Q: How does a small protein grip an exposed strand whose backbone offers hydrogen bonds, with greasy leucines and prolines around it and a charged helix nearby? That is the problem posed by this site on a bacterial universal stress protein.

The target sequence is: MTVLLAYVPTPQGAAALETAIAEAKLRDERLVVLNGSRGDAYDDPRFAQPGQVTEVQGRLTDAGVSFDWRQEVGEDVVSAVLDAVDELTPSVLVIGLRKRSPTGKLFLGSRAQQLLLHAPCPVLAVKAS

The starting minibinder is: MQTFIFAYPVNGHTFIFEFDDVDPDDLGSGTYFVRPERDPSPPDLAEAEAEARRVVARLLAAQ

The two are predicted to dock like this:
């Protein structure tokens, strides 16, 4: 079985990475990390650059997690994640949450909402600490 | 305390749990809603709640 992480190099992405590592270790499962961009990957701040990739892979190695790293370009990010869910049938998809209101209510971006509502697997969404 | 959202699809519907300010001594399931909107079947809700409680317990233990 596999834990799937939809990773972006942001504070919420770092929180999601730590959560996905913990879930993969507790479940004794492989972690697949997916990072994607629809357009020009080198100009897209959501696409991990080589130094950021090295940093994430180092964290995964140091955690002792069996992992695959996947970077994809040219597909809508939600579609790429849902295709990976169909391929891998993960035990859980982990994603990051961008913001919450000052009153503590969570604001769901359209990508997070689409994944939470349409993924055919459990989805765990976390915010930065 | 952390805030989490956990979505669990079962029998054509998705239960969405929001855990806000979870007390580690009282691991209730938090608030939820279902999409498409309907009255949930008791077995489906019980299954989703059980998974949500396991996820919350794991996340709190990892802190």
């Amino acid at each position: 079985m596999t834990v799937l992480l939809a990773y972006v190099p942001t504070p919420q992405g770092a929180a999601a990475l730590e959560t996905a590592i913990a879930e993969a270790k507790l479940r004794d499962e492989r972690l697949v990390v997916l990072n994607g961009s629809r357009g020009d990957a080198y100009d897209d701040p959501r696409f991990a650059q080589p130094g950021q990739v090295t940093e994430v892979q180092g964290r995964l190695t140091d955690a002792g997690v069996s992992f695959d790293w996947r970077q994809e370009v040219g597909e809508d990010v939600v579609s790429a994640v849902l295709d990976a869910v169909d391929e891998l049938t993960p035990s859980v998809l982990v994603i990051g949450l961008r913001k919450r209101s000052p009153t503590g209510k969570l604001f769901l971006g359209s990508r997070a909402q689409q994944l939470l509502l349409h993924a055919p697997c459990p989805v765990l969404a976390v915010k930065a600490s | 305390m952390q805030t989490f959202i956990f979505a669990y699809p079962v029998n054509g519907h998705t239960f969405i749990f929001e855990f806000d300010d979870v007390d580690p001594d009282d691991l209730g399931s938090g608030t939820y809603f279902v999409r498409p909107e309907r009255d949930p079947s008791p077995p489906d809700l019980a299954e989703a709640e059980a998974e949500a409680r396991r996820v919350v317990a794991r996340l709190l233990a990892a802190q």

A: The binder lays its first strand along target residues V123 to A125, while its second and third strands and its helix meet the surrounding surface. All structures and changes in binding discussed here are computed predictions, not experimental observations.

Q: With the starting design as the running best, the first candidate changes binder F to V at position 6 and D to Y at position 20. What happens?

A: Predicted affinity is far lower. Binder F6, in the first strand, originally rests against target P122, V123 and L124, while loop residue D20 has no lasting contact. The candidate cannot be placed reliably on the target. Losing the ring is a plausible cause, but the two mutations are not separated.

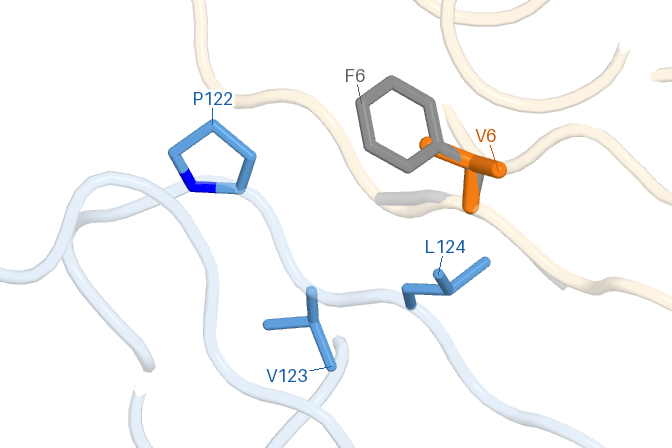
F to V at binder position 6 is shown near target P122, V123 and L124, with the old side chain gray, the new one orange and target residues blue. These views use one predicted model apiece and draw its polar contacts as dashes; a bond that most other predictions lack is treated as absent in the text.

Q: What about I to W at position 16 with R to W at position 58?

A: This pair has much lower predicted affinity and no dependable bound structure. Beforehand, second-strand I16 touches target L117, and R58 in the binder's helix forms a salt bridge with target E23, leaning on L26 near the like-charged R27. Either the added bulk or the lost charge could be responsible.

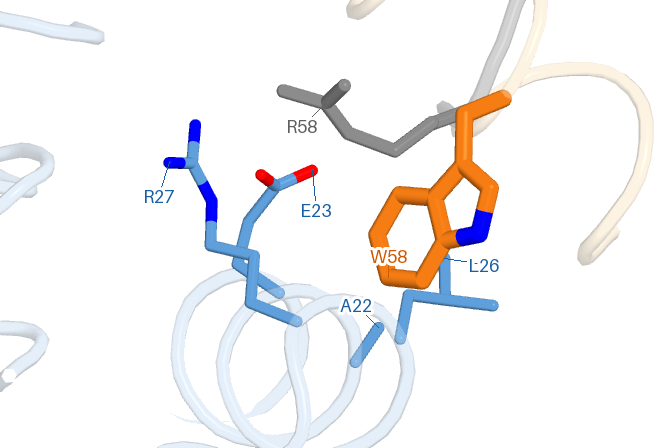
R to W at position 58 is overlaid on the earlier design's pose, beside target A22, E23, L26 and R27.

Q: And Q to N at position 2?

A: Predicted affinity is essentially unchanged. This loop glutamine only grazes target K127 and S129, so the shorter asparagine, which keeps no regular contact, seems to give up little.

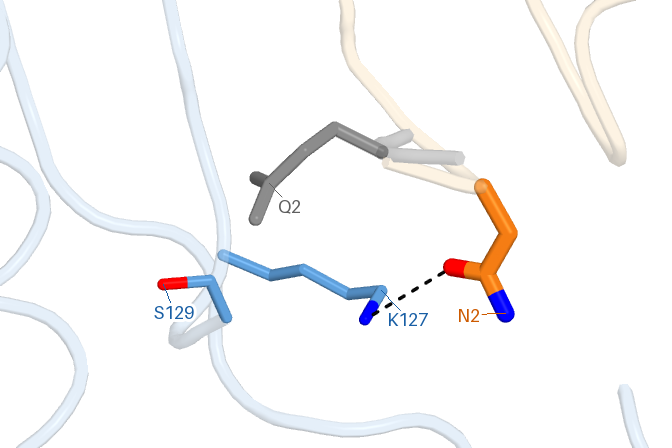
Q to N at position 2 appears with target K127 and S129.

Q: How does T to S at position 3 fare?

A: It leaves predicted affinity about level. In the binder's opening loop, threonine sits against target L106 and K127; serine, a methyl group smaller, just brushes V126 and K127. That packing appears dispensable, but a tie does not replace the running best.

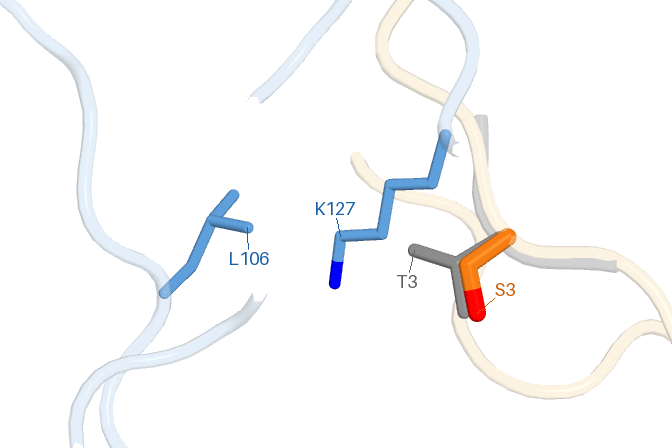
T to S at position 3 is drawn beside target L106 and K127.

Q: What comes of F to Y at position 6 plus Y to F at position 8?

A: Predicted affinity is sharply lower. Both first-strand rings originally touch target P122, with F6 also reaching V123 and L124. The mutations merely move a hydroxyl between rings, yet no convincing complex emerges. Burying it at position 6 may be costly, though its removal from position 8 could also matter.

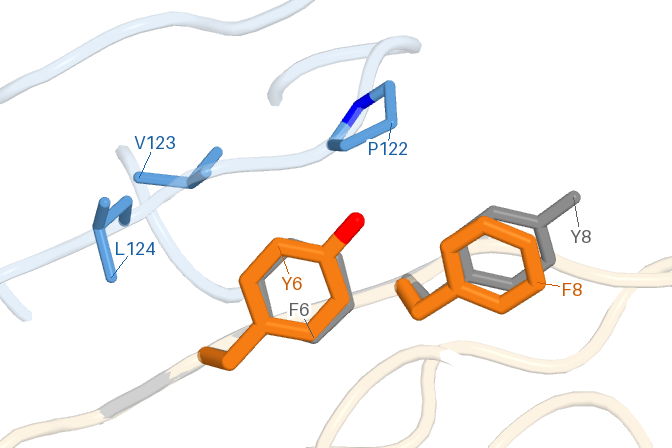
F to Y at position 6 and Y to F at position 8 are shown with target P122, V123 and L124.

Q: What does I to G at position 5 do?

A: It lowers predicted affinity. This first-strand isoleucine nestles among target L97, L106, L108 and L116. Glycine keeps the backbone hydrogen bond to target A125 but has no side chain to bury among those leucines. New contacts, binder A7 against target V123 and a salt bridge from binder E18 to target R100, apparently fail to compensate.

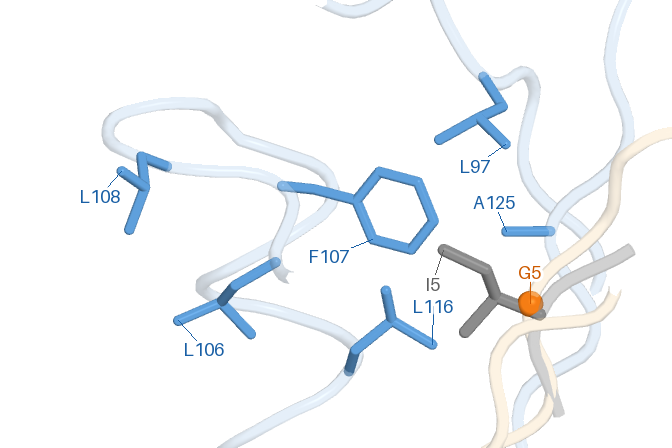
I to G at position 5 is seen amid target L97, L106, L108, L116 and A125.

Q: And E to W at position 18?

A: There is no appreciable change in predicted affinity. Either side chain lies against target L106 from the second strand, and the large ring finds no additional partner.

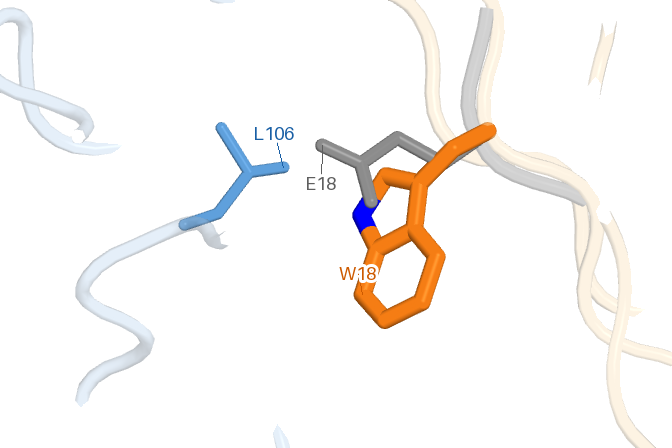
E to W at position 18 appears next to target L106.

Q: How about F to L at position 4?

A: Predicted affinity holds steady. The first-strand phenylalanine rests on target V126, whereas leucine only skims L124, A125 and V126. Binder L59 gains contact with target T19, which may offset the looser fit.

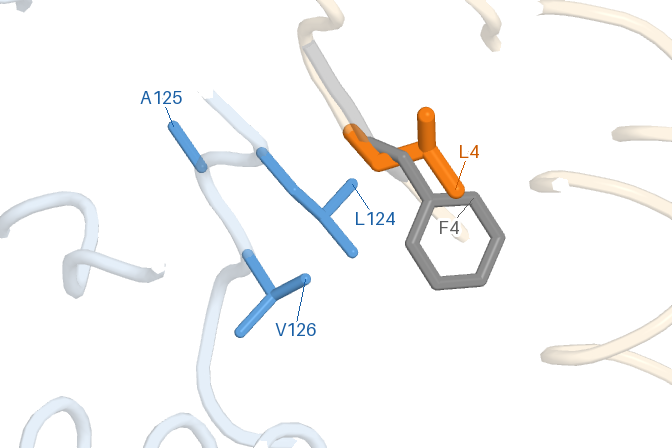
F to L at position 4 is drawn with target L124, A125 and V126.

Q: And the same mutation, F to L, at position 6?

A: Here predicted affinity is lower. The ring's packing across target P122, V123 and L124 dwindles to glancing contact with the first two, although binder E51 gains a salt bridge to target R27. This single mutation suggests that hydrophobicity alone is insufficient, and that the ring's shape or reach matters.

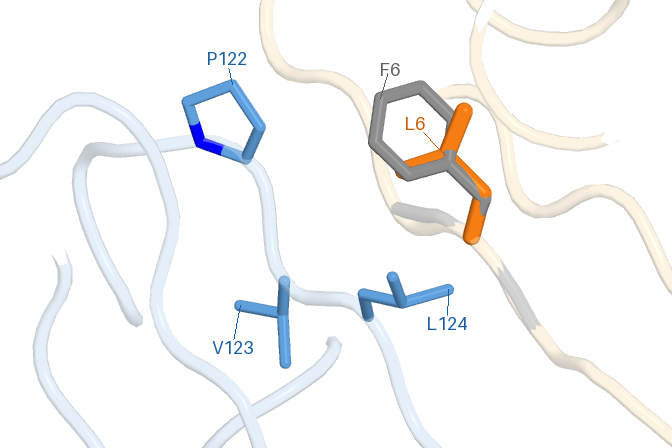
F to L at position 6 is shown against target P122, V123 and L124.

Q: What follows from F to P at position 6 with R to M at position 58?

A: Predicted affinity is far lower, and the bound arrangement is uncertain. Proline removes the ring that covers target P122 to L124 and generally distorts strands. Methionine cannot reproduce arginine's salt bridge to target E23. Either or both could explain the result.

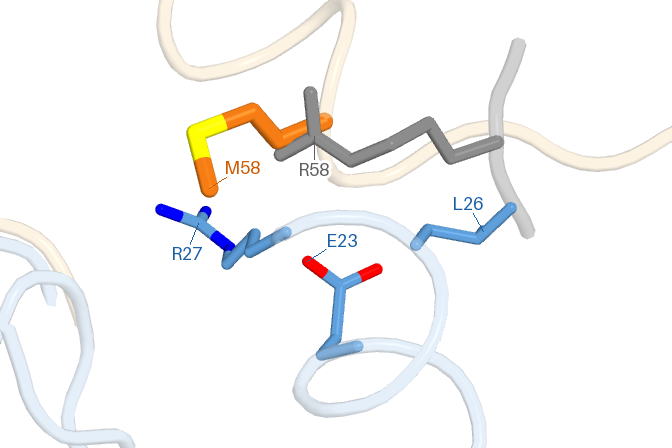
R to M at position 58 is superimposed on the earlier design's pose, near target E23, L26 and R27.

Q: What about R to L at position 35?

A: The candidate has lower predicted affinity. Leucine, like arginine, meets target L117 from the third strand, but binder I16 loses its contact with that residue. Poorer coverage of L117 may outweigh two gains: a backbone hydrogen bond from binder T3 to target K127, and a salt bridge from binder E18 to target R100.

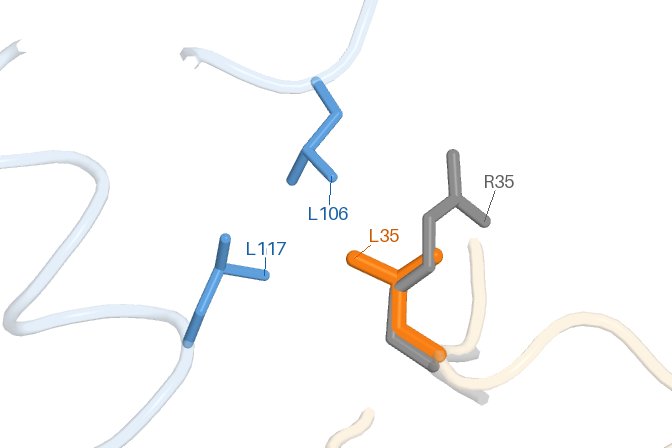
R to L at position 35 appears with target L106 and L117.

Q: How does I to L at position 5 do alongside A to Q at position 7?

A: Predicted affinity comes out much lower. Binder L5 touches the same target leucines as isoleucine, and both positions keep their backbone hydrogen bonds. Glutamine retains alanine's contact with target L116, adds packing on V123, and hydrogen bonds to the backbone of L116 and A119. These contacts do not explain the loss.

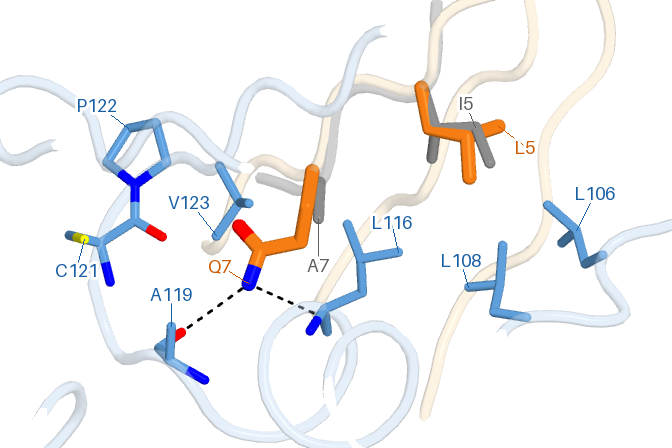
I to L at position 5 and A to Q at position 7 are drawn among target L106, L108, L116, A119 and V123.

Q: And A to I at position 7 with A to F at position 62?

A: The result is far lower predicted affinity, with no trustworthy placement. Binder A7 normally tucks against target L116 while pairing with the V123 backbone; A62 hardly reaches target A22. A branched side chain might crowd the paired strands, but the new phenylalanine cannot be excluded.

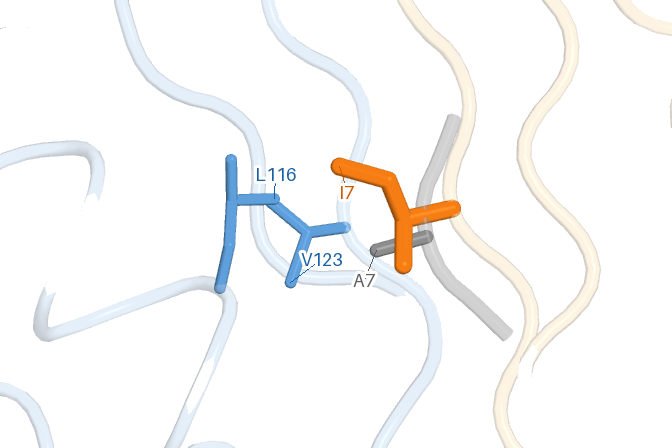
A to I at position 7 is shown beside target L116 and V123.

Q: What happens with V to Q at position 55?

A: Predicted affinity is higher, and this candidate becomes the running best. Valine in the binder's helix contacts only target L124. Glutamine keeps that contact and hydrogen bonds to target E23 and R27. Its amide can both donate and accept, which probably suits these opposite charges. Meanwhile, binder R58 settles against target E23, and binder F6 loses its packing on target L124.

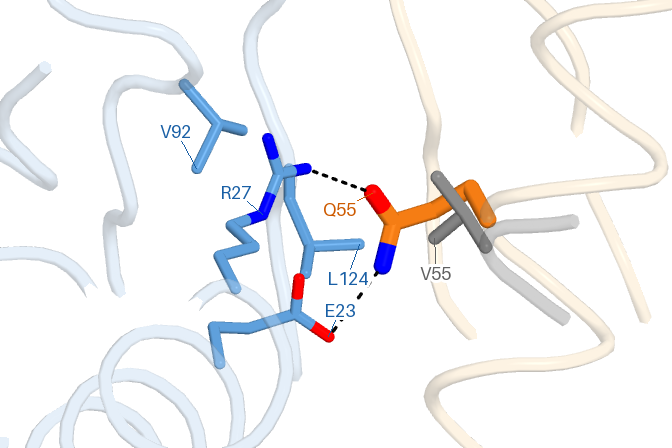
V to Q at position 55 appears with target E23, R27, V92 and L124.

Q: With Q55 carried forward, what does Q to T at position 2 do?

A: Predicted affinity stays about the same. Glutamine's faint contacts with target K127, A128 and S129 disappear, again suggesting that they contribute little. The mutation is not kept.

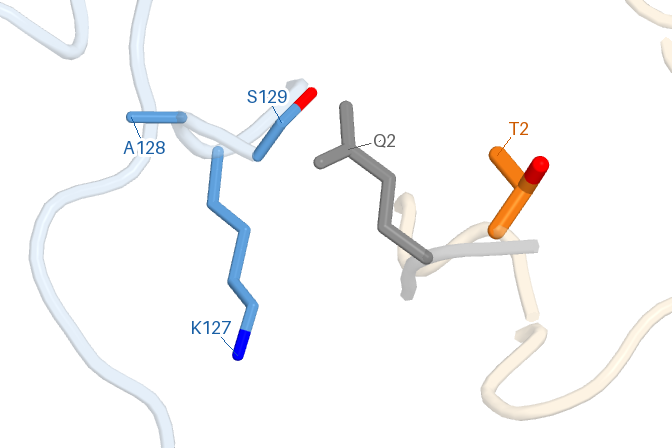
Q to T at position 2 is drawn near target K127, A128 and S129.

Q: What if Q to T at position 2 comes with F to Y at position 4?

A: Then predicted affinity is lower. Binder T2 only brushes the target's tail, and Y4 lies on target L124 and V126, as F4 does in the running best. Elsewhere, binder Q55 loses its hydrogen bond to target E23 and its packing on L124, while binder P9 leaves target P120. Binder T3, F6 and L59 gain contacts with target K127, L124 and T19 respectively, seemingly too little in return.

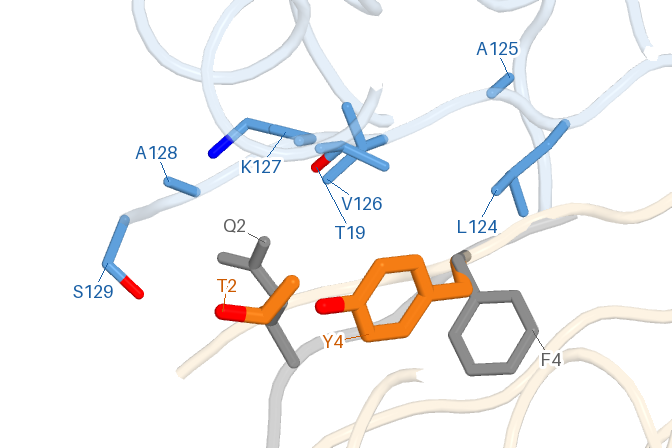
F to Y at position 4 and Q to T at position 2 are shown with target T19 and L124 through S129.

Q: And F to Y at position 4 alone?

A: Predicted affinity is much lower than for the running best. The ring still meets target L124 and V126, with the same gains and losses elsewhere, so accommodating the hydroxyl appears to shift the interface at the expense of binder Q55 and P9. The contacts leave unexplained why the drop is smaller with T2 present.

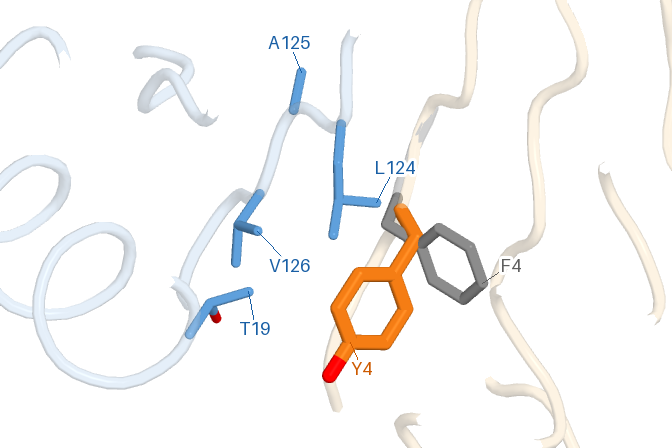
F to Y at position 4 appears beside target T19, L124, A125 and V126.

Q: How about I to S at position 5?

A: That gives far lower predicted affinity and no reliable model of the complex. In the running best, isoleucine contacts target L97, L106 and L116 and pairs with the A125 backbone. Small, polar serine is probably a poor partner for those leucines, consistent with the glycine result.

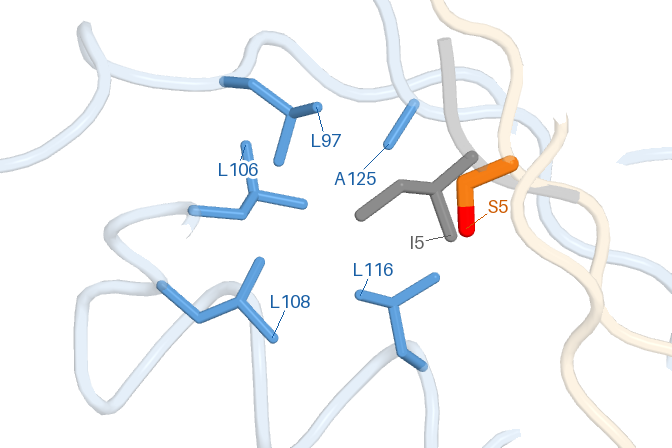
I to S at position 5 is laid over the earlier design's pose, among target L97, L106, L108, L116 and A125.

Q: What about M to G at position 1 with R to W at position 35?

A: This candidate has higher predicted affinity, and both mutations are kept. Position 1 has no persistent target contact before or after, while tryptophan takes over arginine's contact with target L117. Since leucine at position 35 lowers predicted affinity, reach and breadth may count for more than greasiness. Neither mutation appears alone, however, so the credit is uncertain.

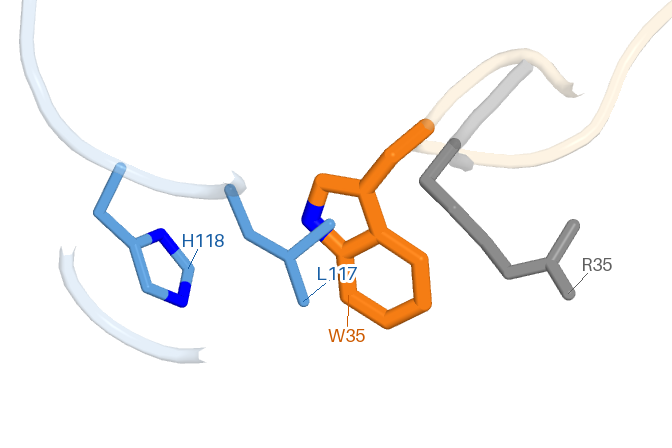
R to W at position 35 is drawn with target L117 and H118.

Q: Which design is best overall?

A: The one combining M to G at position 1, R to W at position 35 and V to Q at position 55. Its predicted affinity is far higher than the starting design's, and its interface is modelled with confidence. In it, target R100 also receives a hydrogen bond from binder T3 and forms a salt bridge with binder D20.

Its sequence is: GQTFIFAYPVNGHTFIFEFDDVDPDDLGSGTYFVWPERDPSPPDLAEAEAEARRQVARLLAAQ

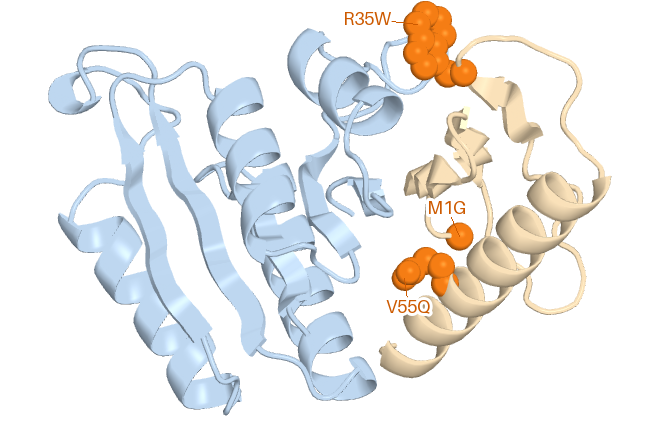
The whole final complex shows the target in pale blue and the binder in pale orange, with side chains that differ from the start as orange spheres.

Q: So what does this target want from a binder?

A: The predictions favor a strand whose positions 5 and 7 pair with the backbone of target A125 and V123. Along it, they favor isoleucine at 5 for the target's leucine cluster and phenylalanine at 6 against target P122, which binder Y8 and P9 also cover. Position 4 suits a nonpolar side chain: phenylalanine or, at least in the starting design, leucine. Alanine looks safest at 7, though its larger replacements come only in paired mutations.

Around that strand, the predictions favor glutamine at 55 to link target E23 and R27, with arginine retained at 58 for its salt bridge, and probably a large side chain such as tryptophan at 35 over target L117. Binder positions 2, 3 and 18 tolerate the single mutations tried. The things to avoid are small or polar residues at 5, losing the ring at 6, tyrosine at 4 and leucine at 35.